# A nanobody against a CRM domain-containing protein

The target, a CRM domain-containing protein from Pseudomonadota: MLQISSAQRRELRAKAHDLNPVVSIAENGLTEGVLKEIEMNLNAHELIKIRVYGDSRENRLAYYEQICARLGAAPVQHIGKLLVVFRPIPAEIAAVNAKKAPKPRRPIPAAPRKSKRAFQG

The starting binder, a nanobody: QVQLVESGGGSVQAGGSLRLSCAASGSIYGFVSMGWYRQAPGKQRELVAAITFAGLAVYADFVKGRFTISRDNAKNTVYLQMNSLKPEDTAVYYCKASVLEGPDTVELYDYWGQGTQVTVSS

The predicted pose of the binder on its target:
Amino acid sequence: MLQISSAQRRELRAKAHDLNPVVSIAENGLTEGVLKEIEMNLNAHELIKIRVYGDSRENRLAYYEQICARLGAAPVQHIGKLLVVFRPIPAEIAAVNAKKAPKPRRPIPAAPRKSKRAFQG
Amino acid sequence: QVQLVESGGGSVQAGGSLRLSCAASGSIYGFVSMGWYRQAPGKQRELVAAITFAGLAVYADFVKGRFTISRDNAKNTVYLQMNSLKPEDTAVYYCKASVLEGPDTVELYDYWGQGTQVTVSS
Repeated sequence: MLQISSAQRRELRAKAHDLNPVVSIAENGLTEGVLKEIEMNLNAHELIKIRVYGDSRENRLAYYEQICARLGAAPVQHIGKLLVVFRPIPAEIAAVNAKKAPKPRRPIPAAPRKSKRAFQG
Repeated sequence: QVQLVESGGGSVQAGGSLRLSCAASGSIYGFVSMGWYRQAPGKQRELVAAITFAGLAVYADFVKGRFTISRDNAKNTVYLQMNSLKPEDTAVYYCKASVLEGPDTVELYDYWGQGTQVTVSS
């Protein structure tokens, strides 16, 4: 899974506060189809909420671990029946998203994700 | 301290194959993506292929199925299998790894390898 510091987690929790869930895990659990949907949303939004139906905290913790381990995402927050996950969007995926975006909207900016190059050569 | 160690470059005749490897180390936050870029003399560095931790791959249009990127997450190593090589593929190939910047930001840093020469003769 992706490692983040306490300071990074605190910042991401603040950003996640007003987010609505974009994926649900229902009675069929964490299927391959649900994992694919979660990854598609991470590639588009990098910080997402997942709603988990059912009463089992043990299931939610198991799903959380599996999502983060398999997708290389960071756990940000588990509150009630919501799981918050983070995975930054690499520049190469952001470029693909920009080619698919309708013109001339202001997409969720790939540009604010700064890429610090060491040195060329 | 992030380190990238590239290998597998060399000279080959047109139609031949090469396999590039890049092993990454030194990140406590992990490597979000890894990939390959290339630069021919007098040209700008251009994307060849990149792959995420989960295995989502992106290829430049000129690859057209000739190259395959893969990743061994346990070794933090990325591979580029290059088949049906053409003289136009002659370039220095650079490994790139993208990681989270330090403890106080969620931005990605890019680290670059020293490059490995690939030469394809007709």

The site takes in the target's N-terminal stretch, from L2 to L12, the region around L71 and G72, and a strand, loop and helix running from F86 to V96. The binder's CDR3 lies across the target's N-terminal stretch, F86 and P88. CDR1 meets target Q3, I4, P88 and P90, while CDR2 spans from target L71 to V96. Target E92 forms a hydrogen bond with binder Y37 and a salt bridge with binder K96.

The structures and binding effects described here are plausible, but all are computed and none is measured. Numbering is sequential along each chain and follows no antibody scheme. Each design is compared with its parent, the best design so far.

## CDR3 and the target's N-terminal stretch

In the V99E, L100Y variant, the predicted interaction with the target is greatly weakened. Position 99 has no lasting contact either way, and the tyrosine rests on target L2, F86 and P88 just as the leucine does. Elsewhere, binder L56 leaves target I93 while binder T52 gains a hydrogen bond to target E39. The contacts do not explain so large a drop.

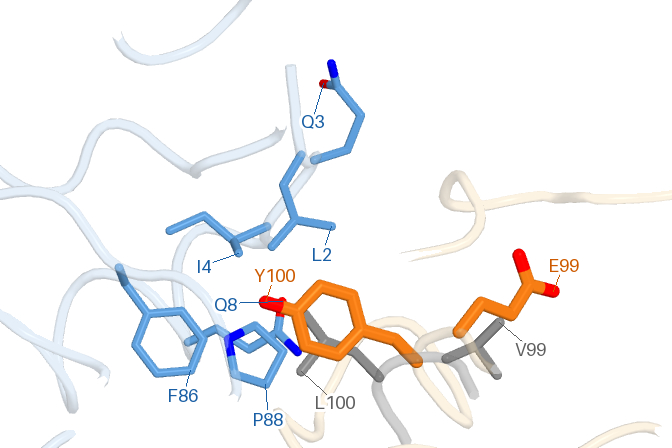
L100Y and V99E near target L2, F86 and P88, with old side chains gray, new ones orange and target residues blue. Each close-up shows one of several predicted models, with close polar atoms joined by dashes; the text counts only contacts that most of the models share.

With L100I and Y109R, the interaction is expected to be disfavoured. Isoleucine keeps target L2 and P88 but loses F86, perhaps because it branches closer to the backbone. Position 109 stays out of the interface, and binder Y29 loses its backbone hydrogen bond with target Q3. The starting design remains the parent.

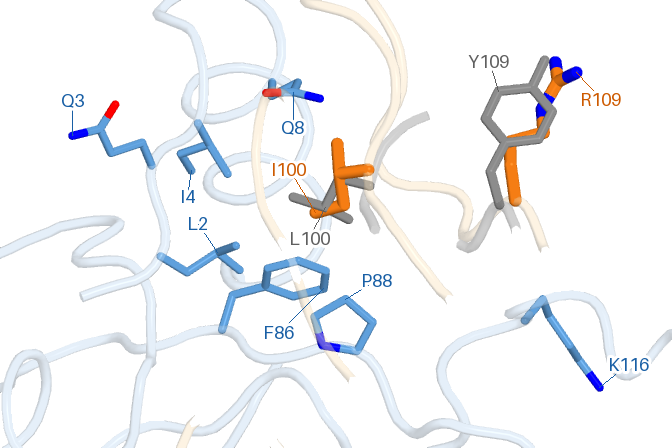
L100I and Y109R, with target L2, F86, P88 and K116.

## CDR2 and the target's helices

Modelling A50M, L56W and G102Y together suggests better binding. Where the alanine meets only target E92, methionine also reaches P90 and I93. Tryptophan keeps the leucine's contact with target I93 and extends to E39 and M40 on another helix. In CDR3, Y102 settles against target I4 and S5, whereas the glycine only grazes Q8. The added packing probably outweighs the contacts lost between binder Y29 and target Q3, and between binder T52 and target I93. No mutation can take the credit alone, and all three pass into the new parent.

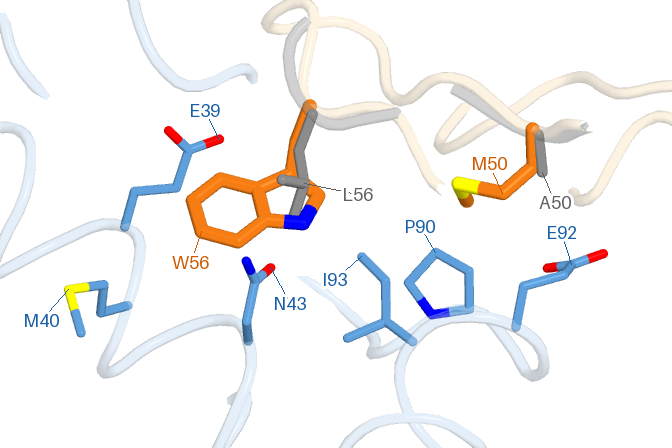
L56W and A50M, with target E39, M40, P90, E92 and I93.

After F53L, A54H and W56R, the binder is predicted to hold on more loosely than its parent. Histidine adds hydrogen bonds to target E39 and R87, but leucine scarcely reaches target G72, where the phenylalanine rests. Arginine keeps target I93, gives up E39 and M40, and sits near the target's K100. Lost packing and charge repulsion may both contribute, and the binder shifts on the site.

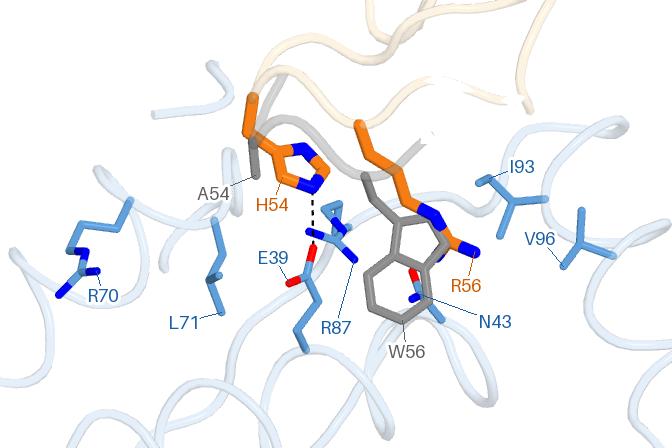
A54H and W56R, with target E39, L71, R87 and I93.

With the parent as the baseline, W56N and V58A sharply lower the computed affinity. Asparagine only brushes target E39 and N43, in place of the tryptophan's broad contact, and alanine loses the valine's hold on target V96. Both side chains seem too small to cover these helices, and new CDR3 contacts do not compensate.

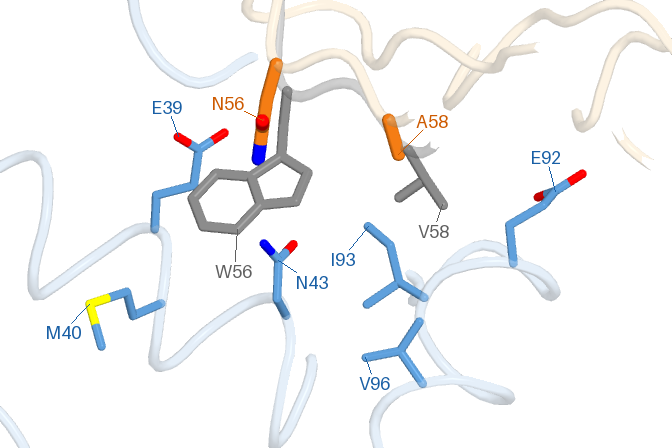
W56N and V58A, with target E39, M40, N43, I93 and V96.

## CDR3 from target Q8 to the P88 loop

L100I, E101D and L108K weaken predicted binding. The leucine's packing on target L2 and F86 gives way to glancing contacts at position 100, and position 101 loses its backbone hydrogen bond to target Q8. Lysine keeps target P88 and adds a hydrogen bond to the backbone of I89, apparently too little to offset those losses.

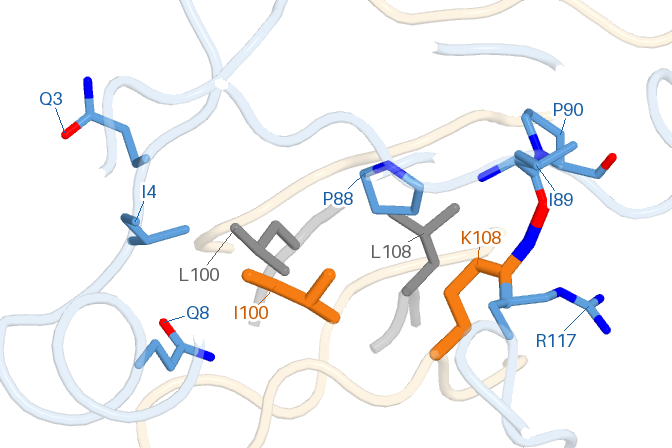
L100I and L108K, with target I4, Q8, P88 and I89.

In the Y29H, E101T, L108W variant, the modelled interaction is much weaker. Position 29 loses its faint contact with target Q3, and position 101 again loses its bond to target Q8. Tryptophan lies on target P90, whereas the leucine lies on P88. The whole binder moves, possibly to accommodate the larger ring.

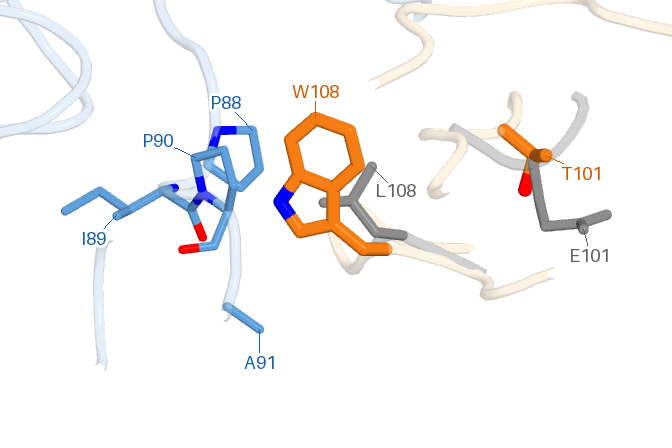
L108W and E101T, with target P88 to A91 and the parent laid onto the new pose.

With W56N, L100Y and V106Y, binding is expected to be less favourable. Y100 forms a hydrogen bond to target Q8, and Y106 adds one to target E11 while keeping the valine's contacts. Asparagine bonds to target E39 but gives up M40 and I93, and binder P103 loses its backbone bond to target S5. New hydrogen bonds have to compete with water, which may be why they fail to repay these losses.

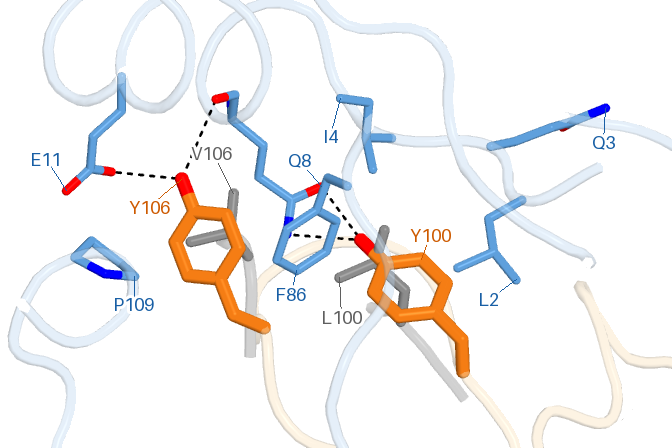
V106Y and L100Y, with target L2, I4, Q8, E11 and F86.

Calculations on W56R with V106G suggest far poorer binding. Of the tryptophan's partners, arginine retains only target I93. Glycine gives up all of the valine's packing on target Q8, E11, L12 and F86, and may also make CDR3 more flexible.

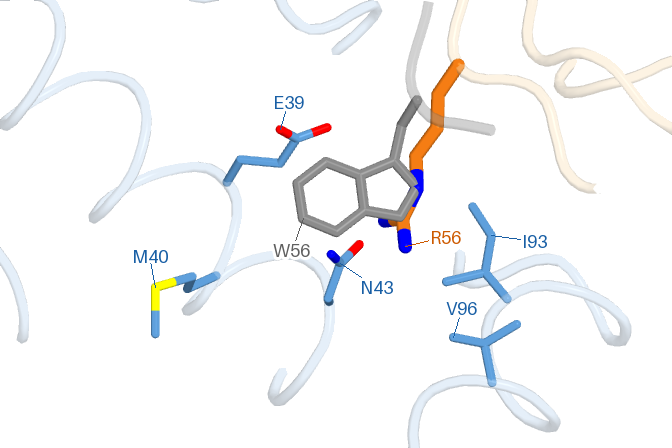
W56R, with target E39, M40, N43, I93 and V96.

After L100V and Y102H, the binder is predicted to grip more tightly than its parent. Yet valine keeps only target L2, dropping F86, and histidine lacks the tyrosine's contacts with target I4 and S5. Binder D104 gains a hydrogen bond to target S5 as binder T105 loses its backbone bond to target Q8. The loop may sit more comfortably, but the contacts do not clearly account for the gain. Both mutations are carried into the new parent.

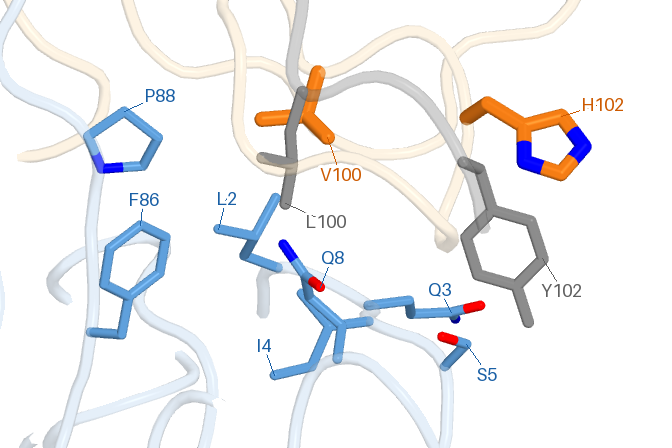
L100V and Y102H, with target L2, I4, S5, Q8 and F86.

## CDR1 and the neighbouring loops

Relative to this parent, Y29F and T52H greatly lower the predicted affinity. In the parent, Y29 only skims target L2 and Q3, while T52 forms a hydrogen bond to target E39. The variant cannot be placed reliably on the target, so its contacts are unknown. Histidine may be too bulky for the threonine's place, but that is conjecture.

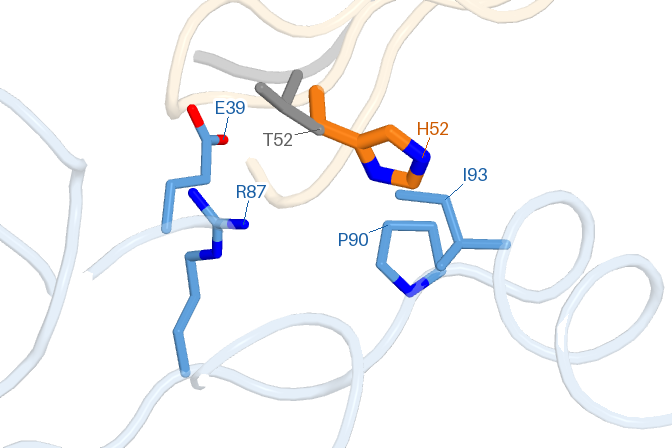
T52H, with target E39, R87, P90 and I93 and the variant laid onto the parent's pose.

Y29K, G30R and V100L severely weaken modelled binding. Positions 29 and 30 make only marginal contact with the target's N-terminus before and after, and leucine meets target L2 as valine does. The binder shifts, however, and although its W56 regains target I93, its P103 loses packing on target I4 and S5 and the backbone pairing with S5. That disturbance of CDR3 may be the cost.

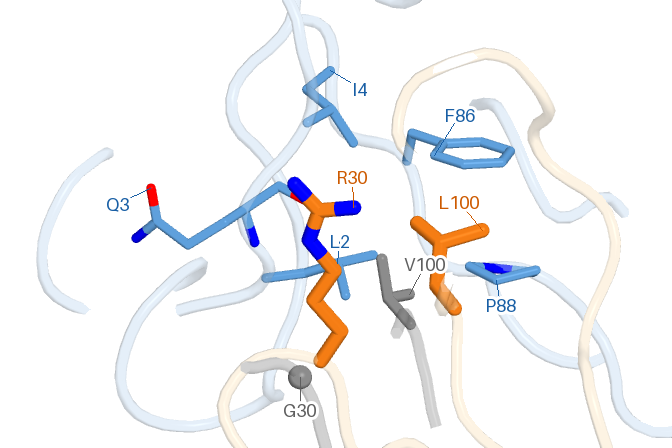
V100L and G30R, with target L2, Q3 and I4 and the parent laid onto the new pose.

## The hydrophobic contacts of CDR2 and CDR3

In the M50A, V106F variant, the computed interaction is weakened. Alanine keeps target E92 but loses the methionine's reach to P90 and I93. Phenylalanine adds target E11 and L12 to the valine's contacts with Q8 and F86. The shorter side chain at 50 is the likelier cause, though the effects cannot be separated.

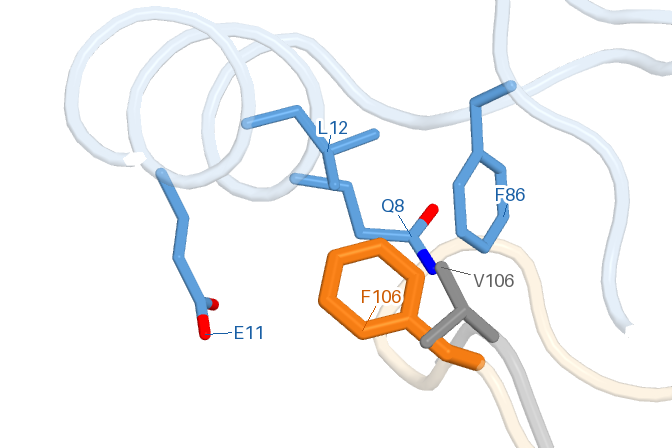
V106F, with target Q8, E11, L12 and F86.

With A54V and W56K, the interaction is expected to be strongly disfavoured. Valine keeps the alanine's contact with target L71 and adds K36 and E39, with a backbone hydrogen bond to E39. Lysine only grazes target E39 and N43 and forms no salt bridge. A complementary charge seems a poor substitute for the ring lying over target E39 and M40.

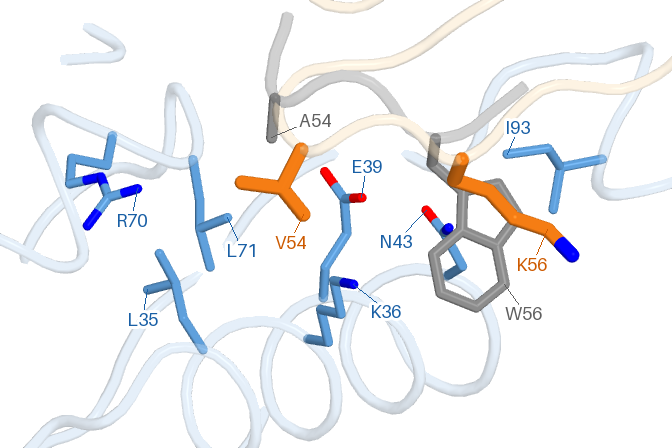
A54V and W56K, with target K36, E39, N43 and L71.

Modelling F53I with L108F points to much poorer binding. The parent's F53 lies against target R70 and G72, and its L108 against target P88. No trustworthy arrangement emerges for the variant, so contacts cannot tell us which mutation matters.

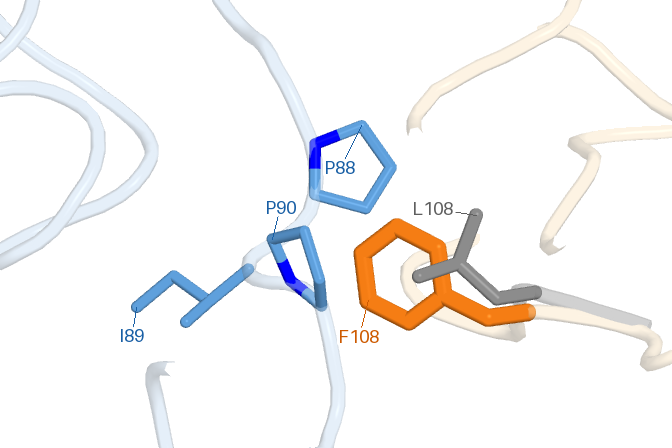
L108F, with target P88, I89 and P90 and the variant laid onto the parent's pose.

After M50W, W56K and V106L, the predicted hold is far looser than the parent's. Despite its size, tryptophan at 50 meets only target E92, suggesting that methionine's flexibility helps it reach P90 and I93. Lysine again forfeits the packing on target E39 and M40. Leucine adds target L12 to the valine's contacts, but neither this nor the gains elsewhere make up the difference.

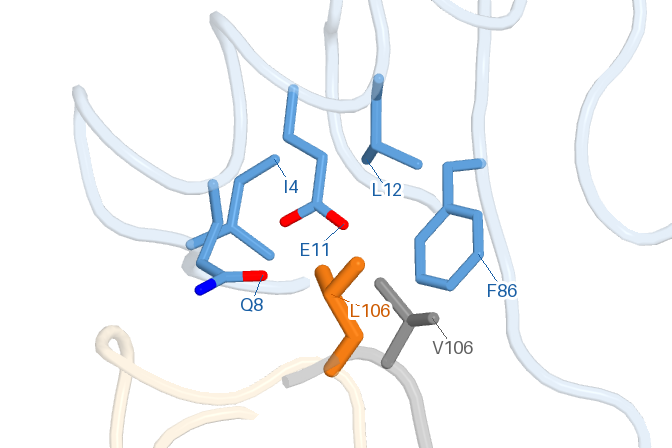
V106L, with target Q8, L12 and F86 and the parent laid onto the new pose.

Against the parent, W56R and V100I lower the expected affinity steeply. Arginine rests on target I93 and leaves E39 and M40, while isoleucine adds target P88 to L2. CDR3 gains backbone bonds to target Q8, but its P103 leaves target I4 and its D104 loses the bond to target S5. Removing the tryptophan is again a plausible cause.

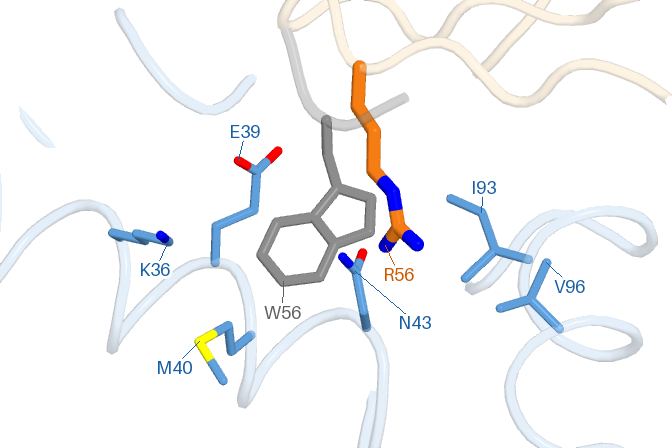
W56R, with target K36, E39, M40 and I93.

## The whole interface

The best design carries A50M, L56W, L100V and G102H, the last by way of tyrosine. It is predicted to bind far better than the start, and its interface is modelled with confidence.

Its sequence: QVQLVESGGGSVQAGGSLRLSCAASGSIYGFVSMGWYRQAPGKQRELVAMITFAGWAVYADFVKGRFTISRDNAKNTVYLQMNSLKPEDTAVYYCKASVVEHPDTVELYDYWGQGTQVTVSS

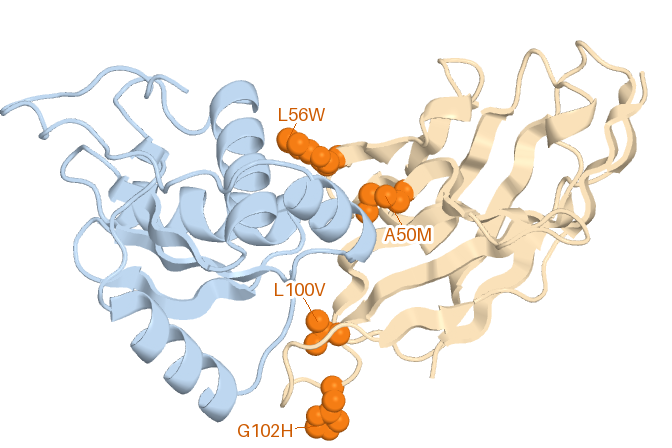
The final complex, with the target pale blue, the binder pale orange and the side chains that differ from the start as orange spheres.

The predictions favour broad, mostly nonpolar packing from CDR2: a flexible methionine at 50 against target P90, E92 and I93, and a tryptophan at 56 over target E39 and M40. Around them, the best design keeps binder Y37 and K96 bonded to target E92, T52 bonded to target E39, and F53 against target R70 and G72.

In CDR3 they favour modest aliphatic side chains: valine at 100 on target L2, valine at 106 on target Q8 and F86, and leucine at 108 on target P88. Binder P103 and D104 supply hydrogen bonds to target S5, while position 102 appears to need no direct contact.

Because mutations always come in groups, these preferences are inferences. The most consistent warning is against arginine, lysine or asparagine at binder position 56. The predictions also disfavour designs with alanine or tryptophan in place of M50, tyrosine or isoleucine at 100, glycine at 106, or aromatic rings at 106 or 108. Above all, they favour keeping the CDR2 packing over trading it for extra charges or hydrogen bonds.